Substitutions in a minibinder against a glycerophosphodiester phosphodiesterase family protein

The target was a glycerophosphodiester phosphodiesterase family protein from Pseudomonadota, possibly a single domain of it.

Target sequence: PCAARNATVYIQSFEVANLQAIRARIGASHPNWKLVQLMDEPKQRPYDFVKAGDARTYGDLSTQGGMREIATYANGVGPYKTSIIPVGPDGSLQQPTGYVRFAHEAGLTVHPYTFRPENNFLPASLKDGGTPSARHTAGSVREIQAYLRAGIDGFFTDDPAVGRTAVDTFRR

Starting binder sequence: MSSLFLPKDPPGKKFYIIHVQRVTVKDKNGKDKEVLRLYVYEMDDDDDDDDDDPDAIIDFPDN

Predicted complex (target, then binder):
Amino acid sequence: PCAARNATVYIQSFEVANLQAIRARIGASHPNWKLVQLMDEPKQRPYDFVKAGDARTYGDLSTQGGMREIATYANGVGPYKTSIIPVGPDGSLQQPTGYVRFAHEAGLTVHPYTFRPENNFLPASLKDGGTPSARHTAGSVREIQAYLRAGIDGFFTDDPAVGRTAVDTFRR
Amino acid sequence: MSSLFLPKDPPGKKFYIIHVQRVTVKDKNGKDKEVLRLYVYEMDDDDDDDDDDPDAIIDFPDN
């Protein structure tokens, strides 16, 4: 499928070097190509860093300076969602971190993953009394809307209908 | 099961997700060579498709 020339393309990688190579090849010539740096948990290292002996972690890349570095080659970041809103020991959503602010100050969009509506995957404060596998769509909508309030630009969900409801009903 | 991307402000009716992977392939002489392999997924407004297969696979030129 050769897309129309203006179709948006999100090109994603957990490795840094892959995206740098693509950016070096294309420069500014494909504005519809959005390179997205996927980010795992803060203590983990991008695999290309491990191979190269670079000790930096995704946490190091998520600092204010790290976001500026990512912005030299990428258009956005895709973090594991708890990097944006941590879950406390009691299972409640805490205050957002500085993640979205640092990314936005660098000109990067923010796309957390993964929102899932089954109780097992919801913060404890947003579960219902159902089984772990039972879906609690209202809880998932509330979770996604907390992230929308924190300023995210998109997100990954296992249930697009729940995701669309969250966006369509989002206030503030 | 695959996670689906929802932009807050969708960029149009169709957009594409590409996952990039560095892979080792054989050249004409049987020697190992690394390429960037792009797994292309077309997304539309009504994405009911639960098929995880990519719509295209493209090897990024290493020149």

All structures and effects on binding were computed, and none was tested experimentally.

Round 1. Arg22Ala replaced a residue in the binder's second strand that hydrogen-bonded to target Asn18. Predicted binding held steady, and the starting design remained the parent. Alanine only grazed target Glu15 and Asn18, suggesting that the hydrogen bond contributed little.

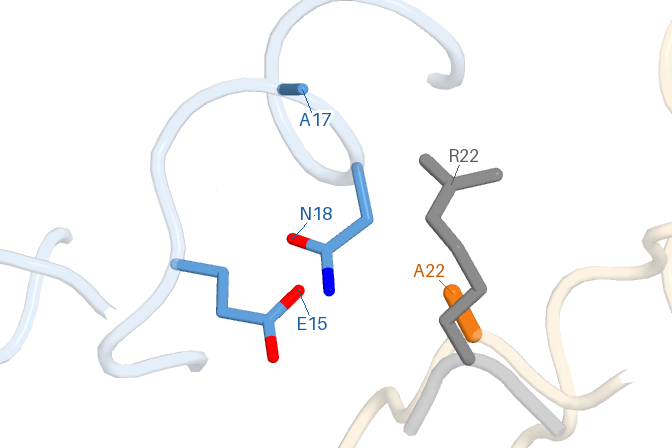
Arg22Ala near target Glu15 and Asn18, with the old side chain gray, the new one orange and target residues blue. In every panel, a dashed line is a polar contact in that particular model; some don't hold up in repeat predictions, and the text doesn't count them.

Round 2. Ser3Lys, Leu6Asn and Asp51Ser were combined. First-strand Ser3 had hydrogen-bonded to target Asp158, loop residue Leu6 had paired backbones with target Phe155 and packed around Pro160, and Asp51 had no stable contact. The modeled interface improved, and the variant became the parent. The pose shifted: Lys3 took over Leu4's contacts with target Thr157 and Pro160, Leu4 moved onto target Tyr10 and Phe156, and Asn6 hydrogen-bonded to Tyr10. The realigned strand may have fitted better, though no single substitution could be credited.

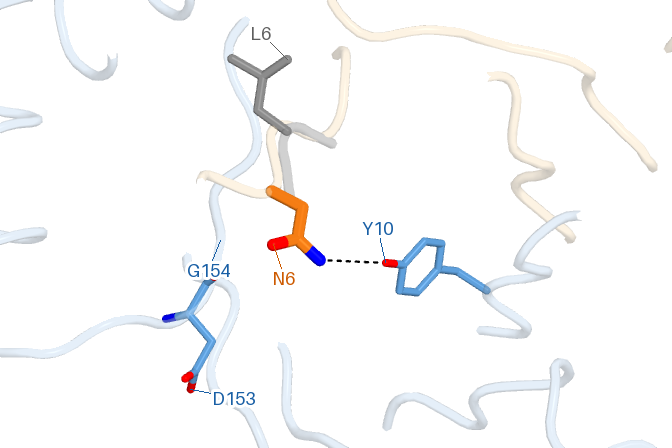
Leu6Asn near target Tyr10, Asp153 and Gly154, with the old binder superimposed on the new pose.

Round 3. Leu4Val and Arg22Phe altered the leucine resting on target Tyr10 and Phe156 and the arginine bonded to target Asn18. The prediction strongly favored the parent, which was kept. The variant could not be placed reliably on the target. Valine may have been too short for the aromatic patch, or phenylalanine unwelcome where alanine had been tolerated.

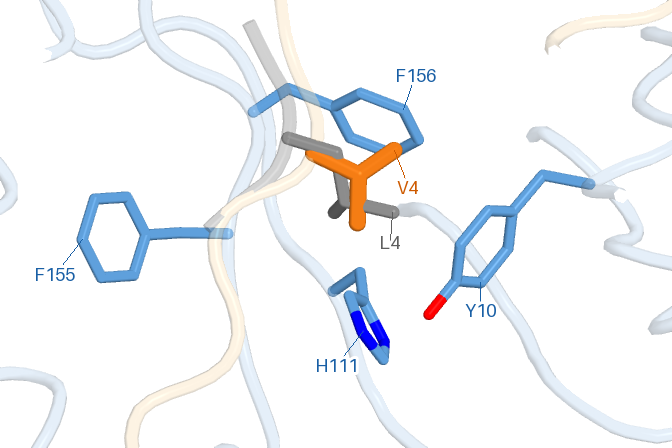
Leu4Val near target Tyr10, His111 and Phe156.

Round 4. Phe15Tyr added a hydroxyl to a second-strand ring that lay against target Thr8 and Tyr10. Modeled binding rose, and the substitution was carried forward. Tyr15 retained only the Tyr10 contact, while binder Leu4 and Asn6 both reached target His111. The hydroxyl had no evident partner on the target, so the benefit may have been indirect.

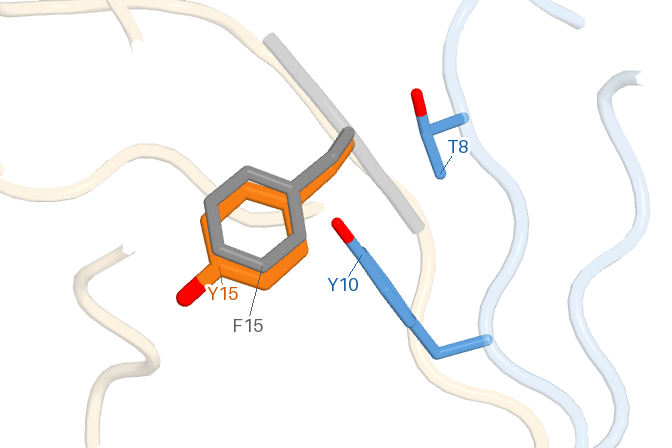
Phe15Tyr near target Thr8 and Tyr10.

Round 5. Asn6Phe and Pro7Gln changed the loop where Asn6 hydrogen-bonded to target Tyr10 and His111 and Pro7 touched target Val167. The interface was predicted to be worse than the parent's, and both were dropped. Neither new side chain made firm contact. Losing the hydrogen bonds or proline's rigidity probably outweighed new packing by binder Met1.

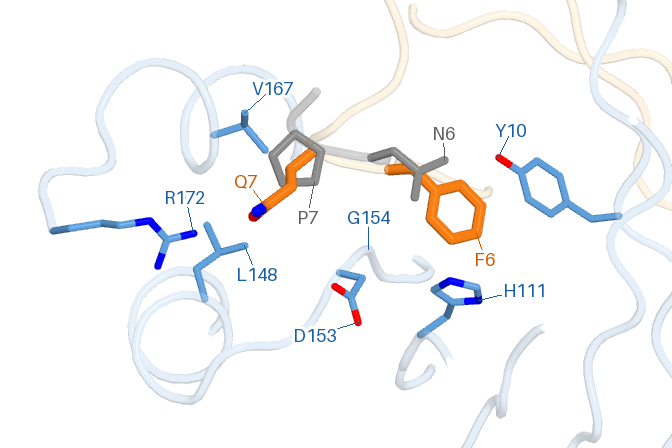
Asn6Phe and Pro7Gln near target Tyr10, His111, Gly154 and Val167.

Round 6. Lys14Glu and Phe60Asn replaced a loop lysine that brushed target Ala7 and Thr8 and a fourth-strand ring packed against target Arg25. The parent held a large predicted advantage and was retained. Glu14 remained peripheral, whereas Asn60 had no lasting contact. Loss of the ring's packing was the likelier cause, although the charge reversal could have contributed.

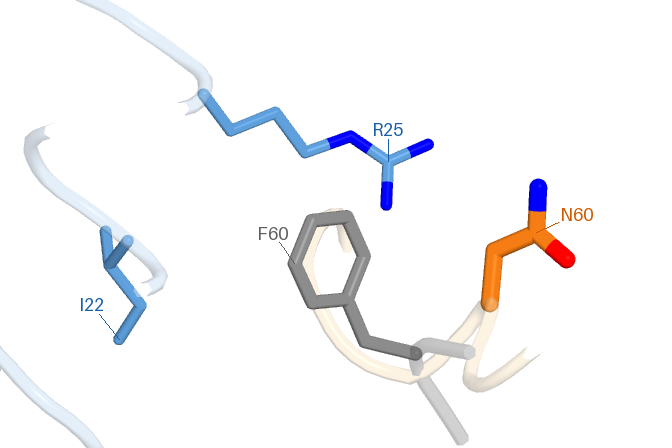
Phe60Asn near target Ile22 and Arg25.

Round 7. Ser2Gln and Lys3Leu were tried together. Ser2 had touched target Phe156 and hydrogen-bonded to Asp158, and Lys3 had contacted target Thr157 and Pro160. Computed binding dropped, leaving the parent unchanged. Leu3 preserved the lysine's contacts, but Gln2 exchanged the Asp158 bond for packing on target Thr114. A short hydroxyl side chain may have suited that carboxylate better.

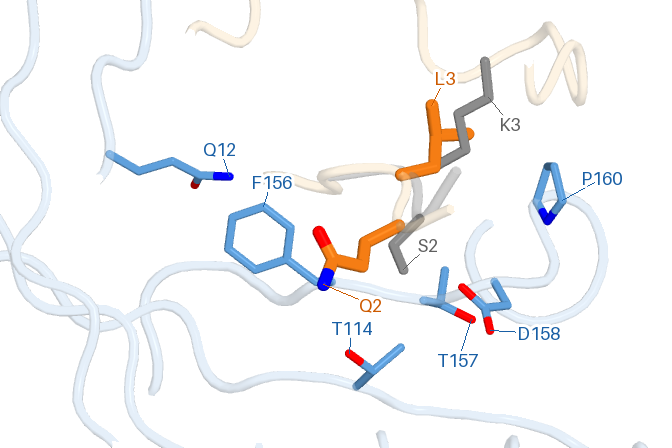
Ser2Gln and Lys3Leu near target Thr114, Phe156, Asp158 and Pro160.

Round 8. Leu4Asn and Pro7Leu altered the binder's contacts with target Tyr10, His111 and Phe156, and with Val167, respectively. The modeled interface was poorer, and the variant was discarded. Asn4 hydrogen-bonded to His111 while Asn6 ceased to, and Leu7 gained target Leu148 and Asp153. These additions may not have offset a polar amide on an aromatic patch or a more flexible loop.

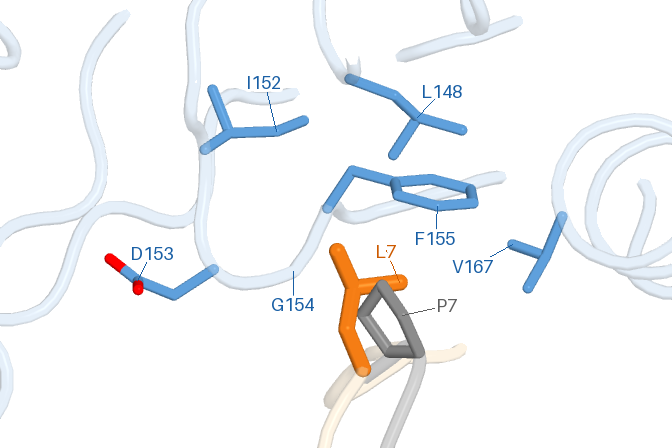
Pro7Leu near target Leu148, Asp153 and Val167.

Round 9. Asn6Tyr, Tyr15Phe and Ile17Val changed three binder residues touching target Tyr10; Asn6 also bonded to target His111, and Ile17 also packed on Gln12. The prediction heavily favored the parent, which stayed. Tyr6 kept a hydrogen bond to His111 but not to Tyr10, Val17 lost Tyr10 altogether, and Phe15 reversed the round 4 substitution. A poorer overall fit around Tyr10 was a plausible explanation.

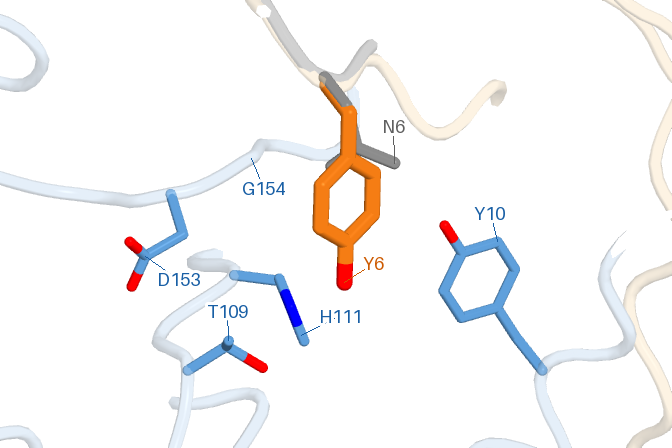
Asn6Tyr near target Tyr10, His111 and Asp153.

Round 10. Phe5Tyr modified a first-strand residue that paired backbones with target Phe155 and packed against it, Thr157, Pro160, Gly163, Arg164 and Val167. Predicted binding fell, and phenylalanine was retained. Tyrosine lost Thr157, Pro160 and Val167, and binder Asn6 lost its bond to target His111. The hydroxyl probably fitted poorly in this largely nonpolar pocket.

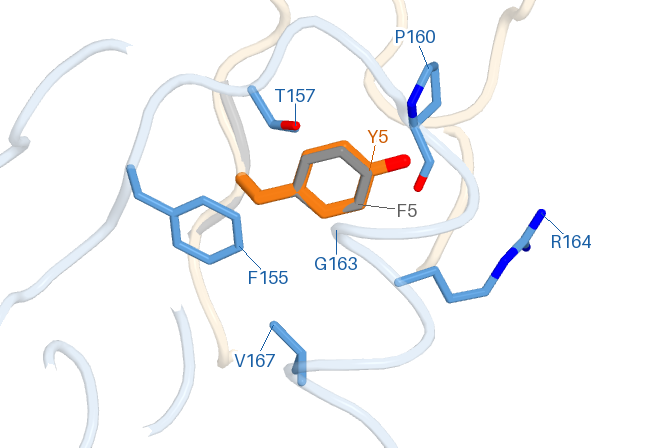
Phe5Tyr near target Phe155, Pro160 and Val167.

Round 11. Glu34Ala and Asp62Glu involved a third-strand residue that grazed target Lys51 and a loop residue without a stable contact. The modeled interface was about equal to the parent's, and neither was adopted. Neither new residue engaged the target, consistent with both lying outside the main interface.

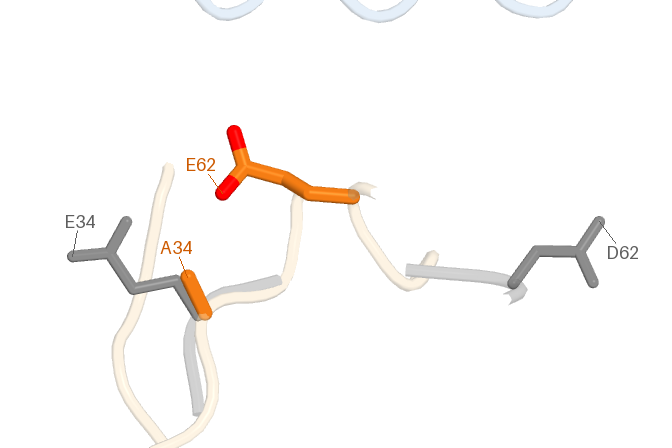
Glu34Ala and Asp62Glu, with the old binder superimposed on the new pose and no target residue close enough to draw.

Round 12. Ile18Val and His19Thr altered the second strand. Ile18 had packed on target Val9 and Ile11 and paired backbones with Tyr10 and Gln12, to which His19 also hydrogen-bonded. The predicted advantage went to the variant, which became the parent. Val18 kept the pairing and Ile11, Thr19 scarcely reached Gln12, and binder Leu36 and Phe60 gained target Ile22, which Val20 lost. That repacking, or threonine's preference for strands, may have helped, but the contacts gave no clear explanation.

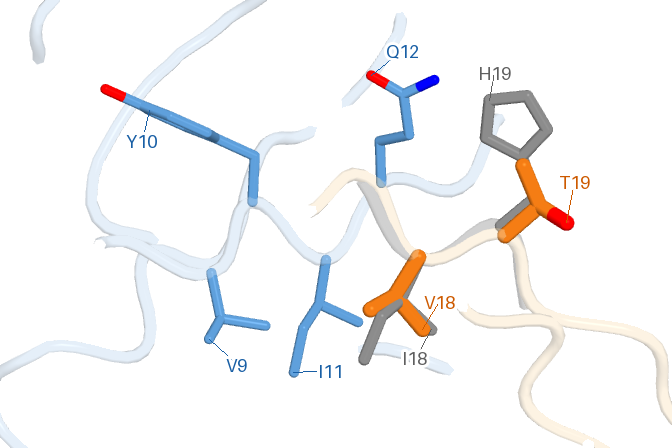
Ile18Val and His19Thr near target Val9, Tyr10, Ile11 and Gln12.

Round 13. Phe5Val shortened the side chain in the pocket between target Phe155 and the helix beginning at Pro160. Computed binding was essentially unchanged, and the parent was kept. Valine preserved the backbone pairing and packing on Phe155 and Pro160, suggesting that a smaller nonpolar residue sufficed.

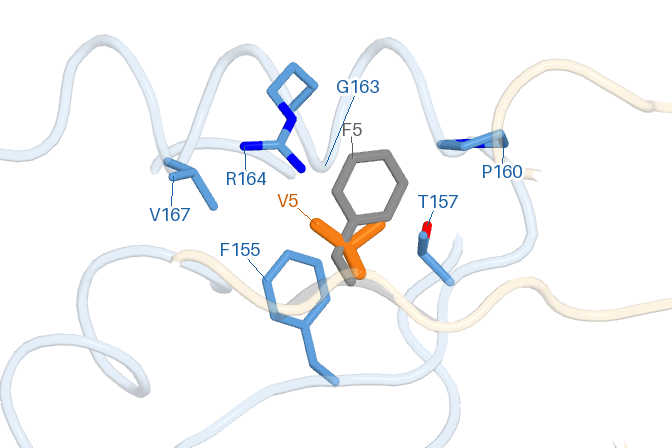
Phe5Val near target Phe155, Pro160 and Gly163.

Round 14. Phe5Asn replaced the same ring, packed between target Phe155 and Pro160, with an amide. The interface was predicted to be weaker, and the parent stood. Asn5 contacted only Phe155, and binder Asn6 again lost target His111. Since valine was tolerated and tyrosine was not, polarity probably mattered more than size.

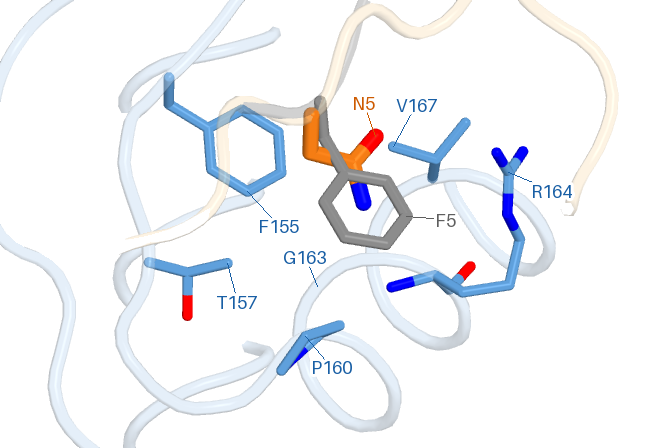
Phe5Asn near target Phe155, Pro160 and Gly163.

Round 15. Asp46Thr and Pro61Asp changed two loop residues, the first salt-bridged to target Arg164 and the second just reaching target Arg25. The prediction favored the variant, and both were carried forward. Thr46 gave up the salt bridge, although neighboring Asp45 formed one with Arg164. Asp61 made a backbone hydrogen bond to Arg25, and binder Asp62 packed on target Ala21. Closer seating of the tail on this helix may have explained the gain.

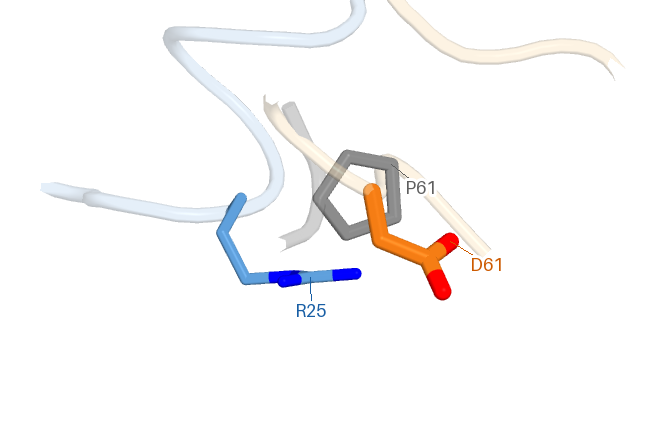
Pro61Asp near target Arg25.

Round 16. Lys3Ser, Val20Glu and Asp61Trp replaced residues contacting target Thr157 and Pro160, Asn18, and Arg25, respectively. Modeled binding dropped sharply, and the variant was rejected. Ser3 kept the same contacts and Glu20 hydrogen-bonded to target Ser13 and Asn18, but Trp61 lost the Arg25 bond and binder Asp62 left target Ala21. The loosened tail or the cost of partly burying a carboxylate may have been responsible.

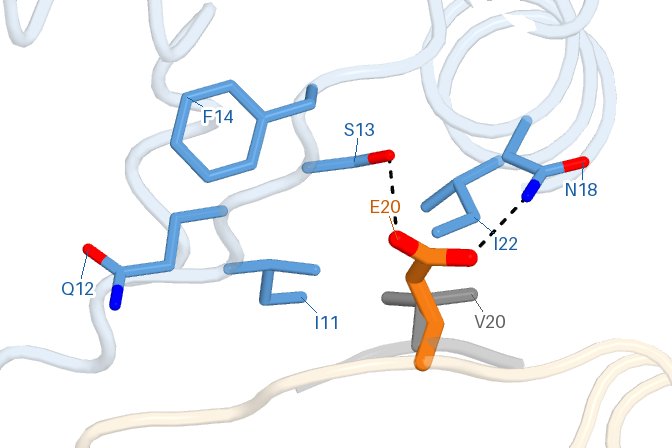
Val20Glu near target Ser13, Asn18 and Ile22.

The best design came from round 15 and was predicted to bind far better than the starting design, with a confidently modeled interface. It carried Ser3Lys, Leu6Asn, Phe15Tyr, Ile18Val, His19Thr, Asp46Thr, Asp51Ser and Pro61Asp.

Final binder sequence: MSKLFNPKDPPGKKYYIVTVQRVTVKDKNGKDKEVLRLYVYEMDDTDDDDSDDPDAIIDFDDN

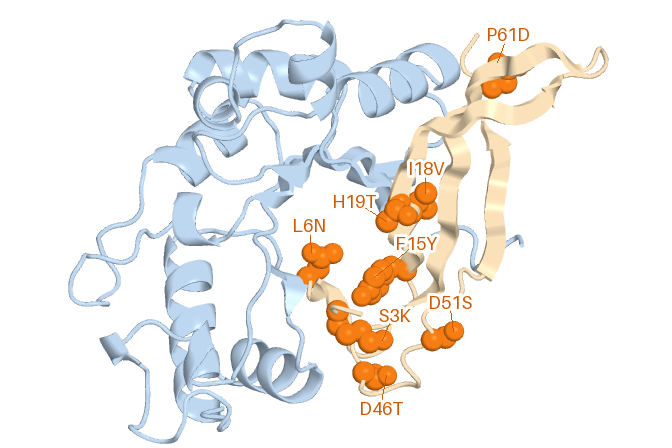
The final complex, with the target pale blue, the binder pale orange and side chains differing from the start as orange spheres.

Overall, the predictions favored a binder that paired backbones with two target segments: binder positions 3 and 5 with Thr157 and Phe155, and positions 16 and 18 with Thr8, Tyr10 and Gln12. Position 5 called for a nonpolar side chain, either phenylalanine or valine, and position 15 for tyrosine over phenylalanine.

Other preferences were less certain because they came from combined substitutions. They included Leu4 and Ile17 against target Tyr10 and Phe156, and small hydrogen-bonding residues, Ser2 and Asn6, for target Asp158 and for Tyr10 and His111. Pro7 against target Val167 and compact Val18 and Thr19 were also favored, as were Phe60 and Asp61 against the target helix bearing Arg25.

The models argued against polar groups at binder position 5 and, more tentatively, against polar residues at 4 and 60, aromatic rings at 6 and 61, and a charge at 20. Added contacts alone did not reliably improve predicted binding.